Target, flagellar FliJ protein from a bioreactor metagenome: MKKFMFSLSTLFEMKKTRKDELQREYTEAKAKLERAFSEKITLDQICADESRRYEAKVKKGVTAADMEAHAIYFKELCDKISAAANQVTCAQLEVNQKQGALVETFKEIKALEKLREKQYREYLAEEEKQGNKIREDILAFNITGKKAELTGTVS

Starting design, an 88-residue minibinder: EIDIDDEVDSPEIRRLMRRLRRALRRVLRAAKANGSPSRARIQLRYLYDYFVLKALKILRKAGASEETIQRVGYRIFEEFRAVFRRIE

All structures and changes in binding described here were predicted by computation, and none was measured.

## Trial 1

The starting design served as the current lead, and with I42T, Y46F and L53H it was expected to bind less avidly. These helix 3 swaps replaced two aliphatic side chains with polar ones and removed a tyrosine hydroxyl. Neither design could be placed on the target with confidence, so the difference could not be traced to contacts.

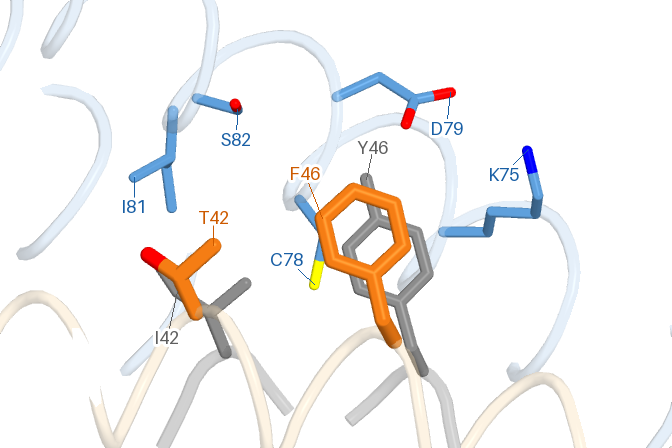
Binder swaps Y46F and I42T with target K75, C78, D79, I81 and S82; in close-ups, old side chains are gray, new ones orange and target residues blue. Dashes in these pictures mark polar contacts in a single prediction; some don't hold up in repeat predictions, and the text doesn't count them.

## Trial 2

Following F77A, the binder was predicted to hold the target less tightly. The swap cut an aromatic side chain on helix 4 down to a methyl group. This may have removed useful nonpolar surface, although the pose remained uncertain.

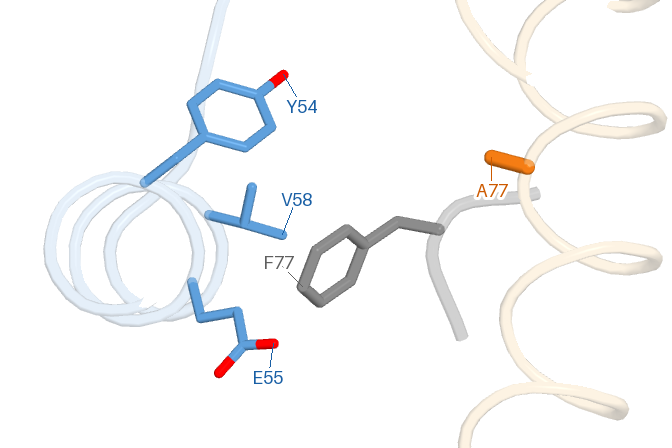
Binder swap F77A with target Y54, E55 and V58.

## Trial 3

After L53Y, the binder was expected to bind more loosely. A leucine on helix 3 had become a bulkier ring with a polar tip, but no reliable pose showed how the target would accommodate it.

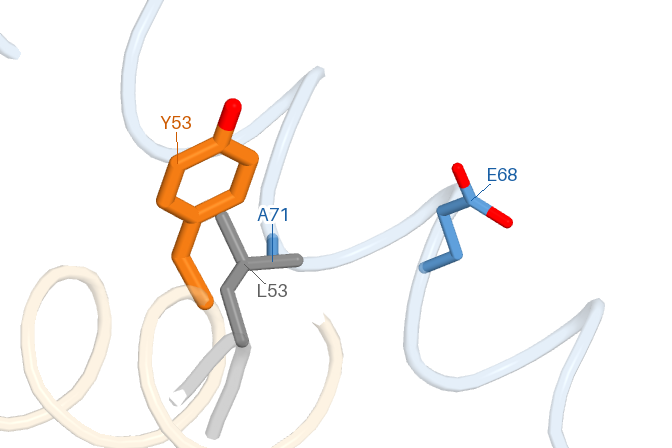
Binder swap L53Y with target E68 and A71.

## Trial 4

Together, Q70M and R85K were predicted to hinder binding. On helix 4, the first exchanged an amide for a nonpolar thioether, and the second kept a positive charge. The binding mode was unresolved, and neither swap could be singled out.

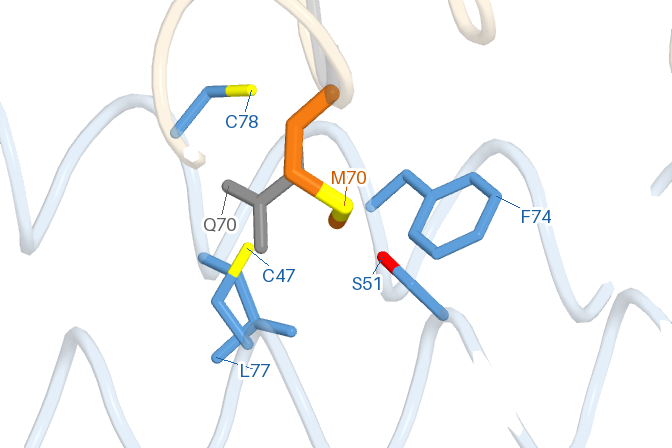
Binder swap Q70M with target C47, S51, F74, L77 and C78, the old binder superimposed on the new pose.

## Trial 5

The combination of L56A, I69V and F77L was computed to be detrimental. Each swap shrank a hydrophobic side chain, at position 56 on helix 3 and the others on helix 4. Poorer packing was a possible cause, but there were no dependable contacts to confirm it.

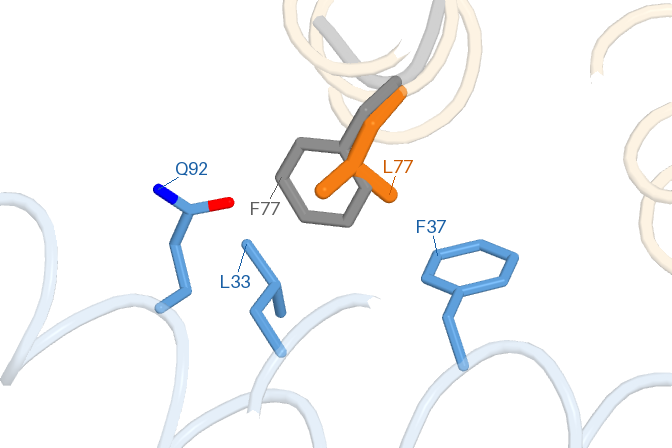
Binder swap F77L with target L33, F37 and Q92, the old binder overlaid on the new pose.

## Trial 6

R60E left the design a weaker binder by prediction. It turned a positive charge on helix 3 into a negative one. With the placement still in doubt, no target partner could be assigned to either residue.

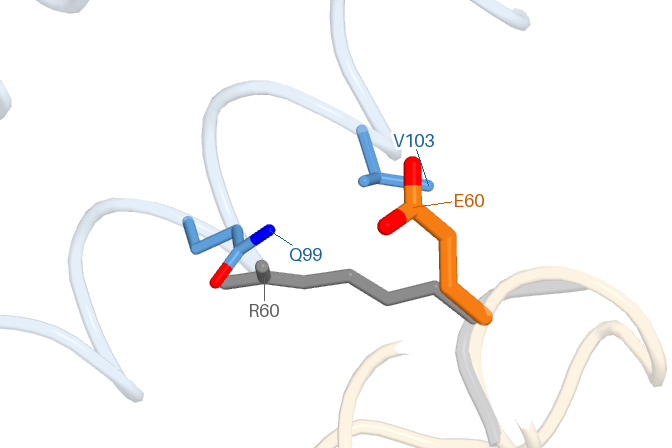
Binder swap R60E with target Q99 and V103, the old binder aligned to the new pose.

## Trial 7

The binder with F77Q and R81L was expected to bind less avidly than the current lead. Helix 4 lost an aromatic ring at one position and a positive charge a turn later. The pose was too uncertain to show which loss mattered.

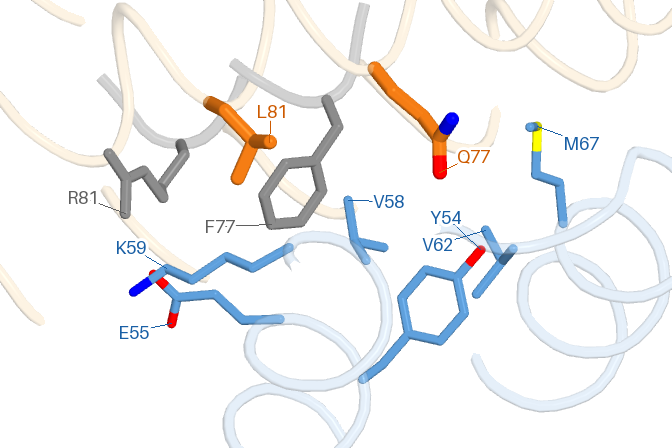
Binder swaps F77Q and R81L with target Y54, E55, V58, K59, V62 and M67.

## Trial 8

Following R60Y, modelled binding was less tight. Both an acidic and a neutral aromatic replacement had now fared worse than arginine. This suggested a preference for positive charge at binder position 60, though without a trustworthy pose to support it.

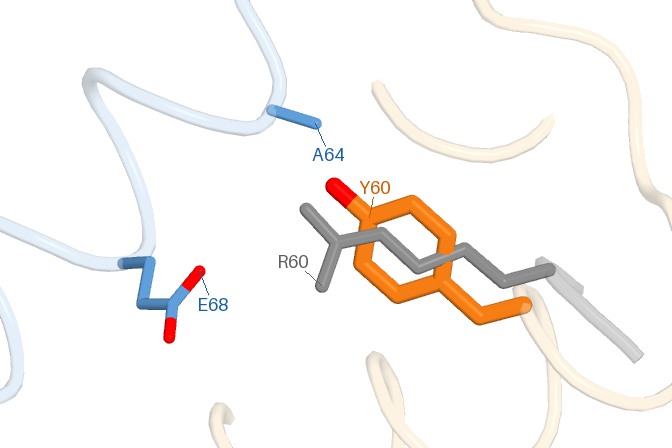
Binder swap R60Y with target A64 and E68.

## Trial 9

After Q70I, the binder was predicted to bind more loosely. The β-branched isoleucine removed the side chain's capacity to hydrogen bond from helix 4. Again no reliable contacts explained the result, and the starting design remained the current lead.

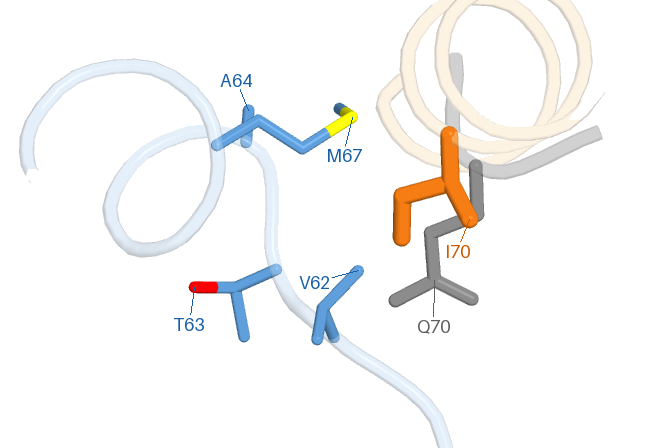
Binder swap Q70I with target V62, T63, A64 and M67.

## Trial 10

R45H was predicted to help binding. Whereas the arginine design had no settled position on the target, H45 on helix 3 rested against target C47, F74 and C78. These side chains formed a largely nonpolar patch, which plausibly suited a mostly uncharged ring better than a long, charged arginine. The variant became the current lead.

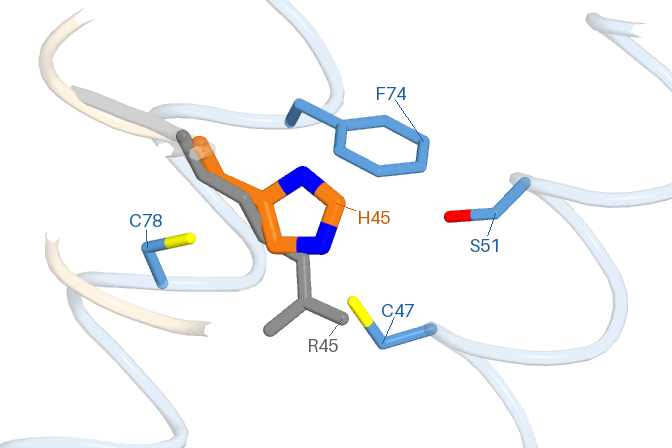
Binder swap R45H with target C47, S51, F74 and C78.

## Trial 11

The pair L20M and F77Y was computed to be roughly neutral for binding. Binder position 20, on helix 2, made no persistent target contact as either residue. At position 77, tyrosine kept phenylalanine's packing against target Y54 and V58 but no longer reached E55.

Elsewhere, binder Y46 gained a hydrogen bond to the backbone of target C78. Binder L56 lost contact with target M67, and binder E66 and I69 lost theirs with target A64. The gains and losses may have offset each other, and the swaps were not retained.

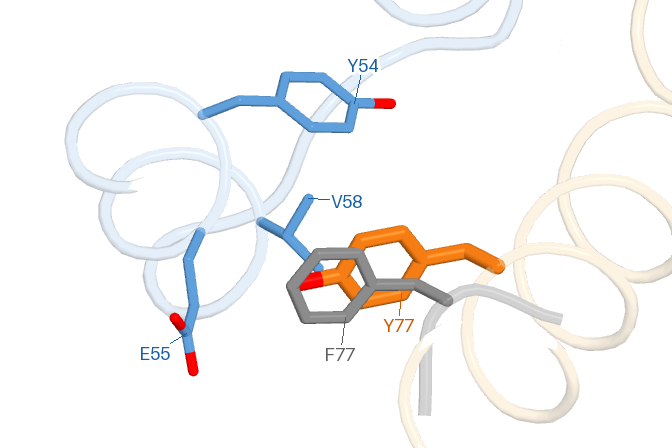
Binder swap F77Y with target Y54, E55 and V58.

## Trial 12

H45M left the design an about equally good binder in the model. Methionine covered the same target residues as histidine, namely C47, F74 and C78. The patch therefore seemed to accept an uncharged side chain of moderate size without requiring a ring. The current lead kept H45.

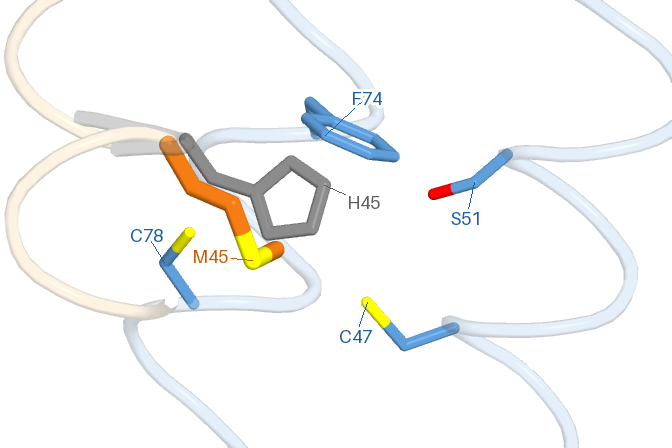
Binder swap H45M with target C47, S51, F74 and C78.

## Trial 13

The binder with D49S, V52I and F77Y was expected to bind far more avidly than the current lead. On helix 3, D49 had lain against target A71; serine kept that contact, shed the charge and hydrogen bonded to the alanine's backbone. Binder V52 had only grazed target M67, whereas the larger isoleucine nestled against both M67 and A71. Binder Y77 again lay on target Y54 and V58, without the E55 contact.

Binder I42 and L53 also picked up target C78 and I72, respectively. Binder Q70 shifted its packing from target V62 to T63, and binder L56 left target M67.

Since F77Y had brought no evident gain alongside L20M, the helix 3 swaps were the likelier contributors, perhaps by removing a carboxylate from nonpolar surroundings and filling space. None was isolated, however, and all three were carried forward.

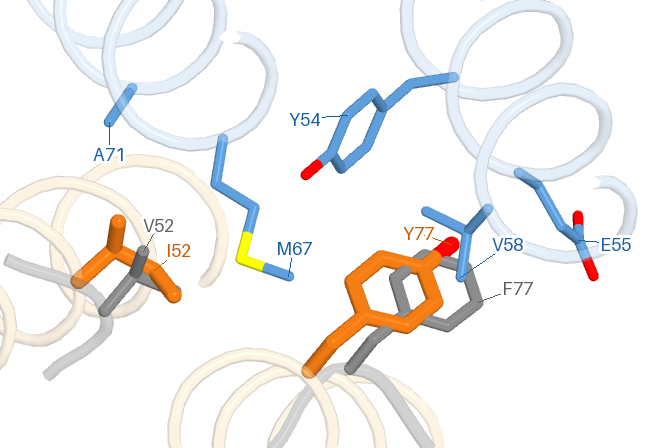
Binder swaps F77Y and V52I with target Y54, E55, V58, M67 and A71.

## Trial 14

Following R60L, Q70W and F84Y, the binder was predicted to hold the target less tightly. Binder R60 had formed a salt bridge with target E68, and leucine found no lasting partner. Binder Q70 had hydrogen bonded to the backbone of target V62 and touched T63 in the same loop. Tryptophan instead bonded to the backbone of target V58 and leaned on G61 and V62. On helix 4, F84 had brushed target S51, a contact that tyrosine did not keep.

Binder L56 and Y77 gained some packing, while binder I42, Y48 and L53 lost some. The broken salt bridge fitted the earlier results at position 60, but its share of the decline could not be separated.

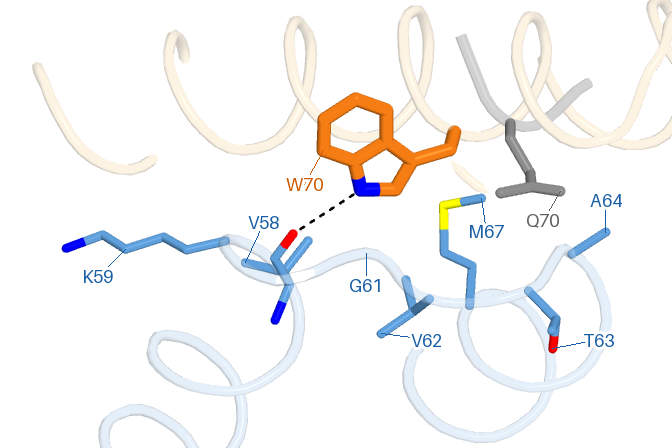
Binder swap Q70W with target V58, K59, G61, V62, T63, A64 and M67.

## Trial 15

After Y74I and Y77Q, the binder was predicted to bind more loosely. Binder Y74, on helix 4, had spanned target V58, V62 and M67 and hydrogen bonded to the V62 backbone; isoleucine reached only V58. Binder Q77 still touched target Y54 and V58, but offered them a polar amide in place of a broad ring. Binder I42 also lost its contact with target C78.

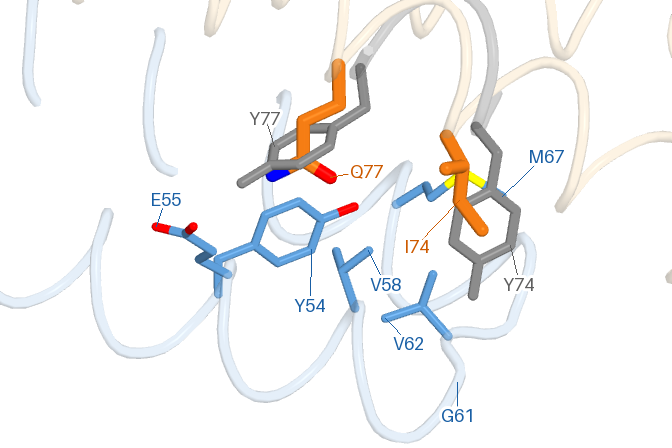
Binder swaps Y74I and Y77Q with target Y54, E55, V58, G61, V62 and M67.

## Trial 16

Y74I with Y77F was predicted to be about binding-neutral. Binder I74 now only skimmed target V58, and binder I42 again lost target C78, while binder F77 lay across target Y54, E55 and V58. Binder R85 gained a salt bridge to target E55, and binder R81 approached the like-charged target K59.

This variant differed from the preceding one only in having phenylalanine rather than glutamine at position 77. The comparison pointed to the value of an aromatic ring there, with the hydroxyl optional. The contacts of binder Y74 appeared dispensable, or at least replaceable. The current lead was unchanged.

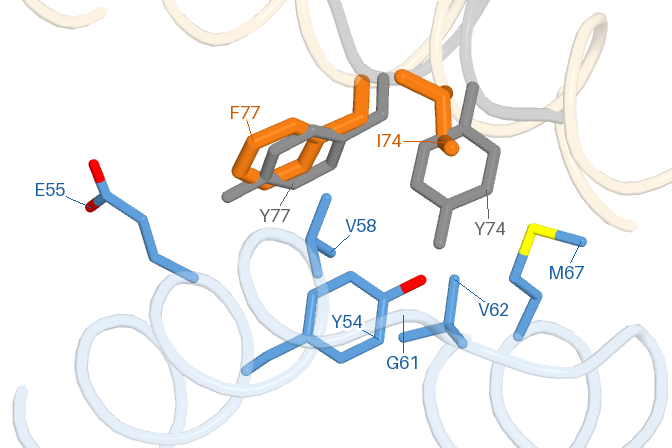
Binder swaps Y77F and Y74I with target Y54, E55, V58, G61, V62 and M67.

## Trial 17

I42L and S49I together were computed to be beneficial. On helix 3, leucine kept the contacts of I42 with target C78 and I81 and added S82. At binder position 49, isoleucine gave up serine's hydrogen bond to target A71 but extended its packing from A71 to F74 and K75. Burying more nonpolar surface may have outweighed the lost bond, although neither swap was tested alone.

Binder L56 gained target A64, and binder Q70 exchanged its backbone hydrogen bond for packing against target V62 and M67. Binder I52 and L53 lost target A71 and I72, respectively. Both swaps entered the current lead.

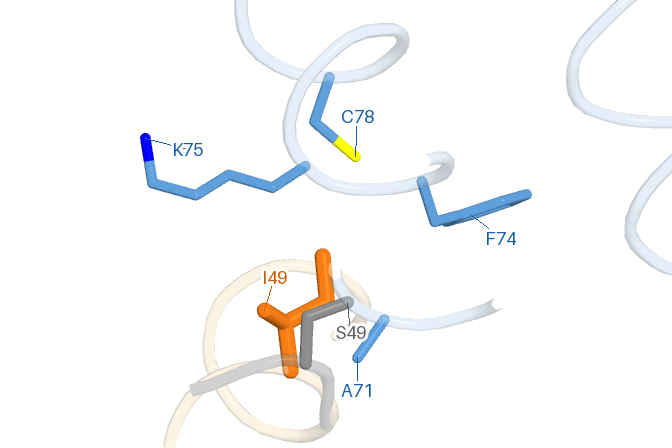
Binder swap S49I with target A71, F74, K75 and C78.

## Trial 18

R60K and E66H left predicted binding about as strong as before. Lysine preserved the salt bridge to target E68, consistent with charge mattering more than side-chain shape at binder position 60. On helix 4, E66 had touched target T63 and hydrogen bonded to the A64 backbone, whereas histidine met both only lightly.

Binder Q70 regained its hydrogen bond to the backbone of target V62 while losing its packing there, and binder I49 and L56 lost target A71 and A64, respectively. The swaps were not adopted.

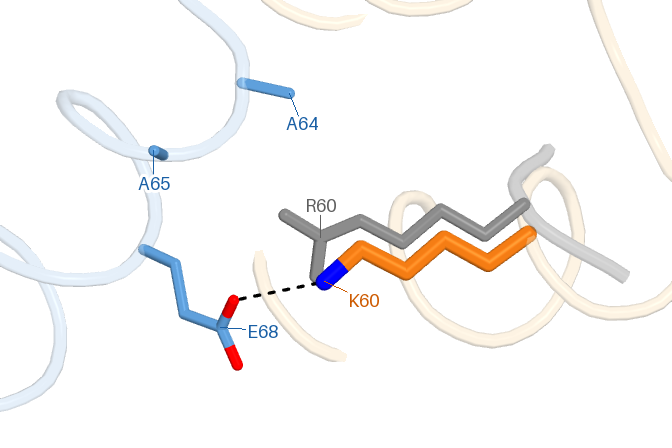
Binder swap R60K with target A64, A65 and E68.

## Final design and target preferences

The best design overall came from trial 17 and carried I42L, R45H, D49I, V52I and F77Y. It had a confidently modelled interface and was predicted to bind far better than the starting design.

Final sequence: EIDIDDEVDSPEIRRLMRRLRRALRRVLRAAKANGSPSRARLQLHYLYIYFILKALKILRKAGASEETIQRVGYRIYEEFRAVFRRIE

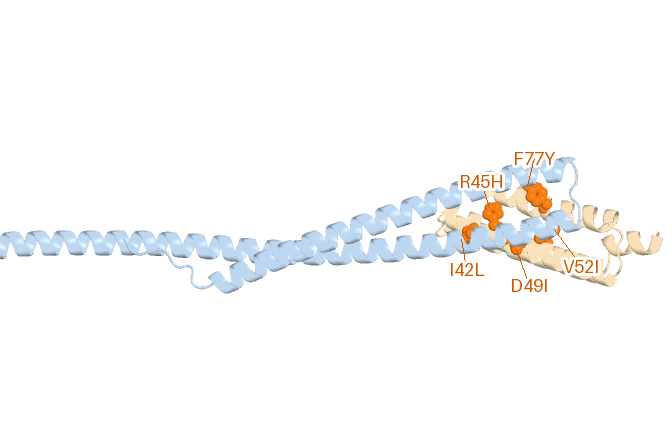
The final complex, with the target in pale blue, the binder in pale orange and the side chains that differ from the start as orange spheres.

The predictions favored a largely nonpolar face on binder helix 3, laid along the target from A64 to S82. Position 45, facing target F74 and C78, did best with an uncharged side chain, either histidine or methionine. The best combination placed leucine at 42 against target C78, I81 and S82, isoleucine at 49 against target A71, F74 and K75, and isoleucine at 52 against target M67. Binder L53 and L56 continued this face toward target E68 and A64.

On helix 4, the predictions favored phenylalanine or tyrosine at position 77, over target Y54 and V58. Binder Q70 lay against target V62, T63 and M67, and no variant replacing it fared as well. Positions 66 and 74 appeared more permissive.

Polar contacts bordered the packed surface. Arginine or lysine at binder position 60 paired with target E68, and binder R81 paired with target E55. Binder S38, Y46 and Y48 hydrogen bonded to target K40, D79 and Y54, respectively, although their individual contributions were not established.

The predictions argued against arginine at binder position 45, a small or polar non-aromatic residue at 77, and loss of the positive charge at 60. Aspartate at 49 and polar or bulkier replacements for L53 also seemed best avoided, though that evidence came from combined swaps or uncertain poses.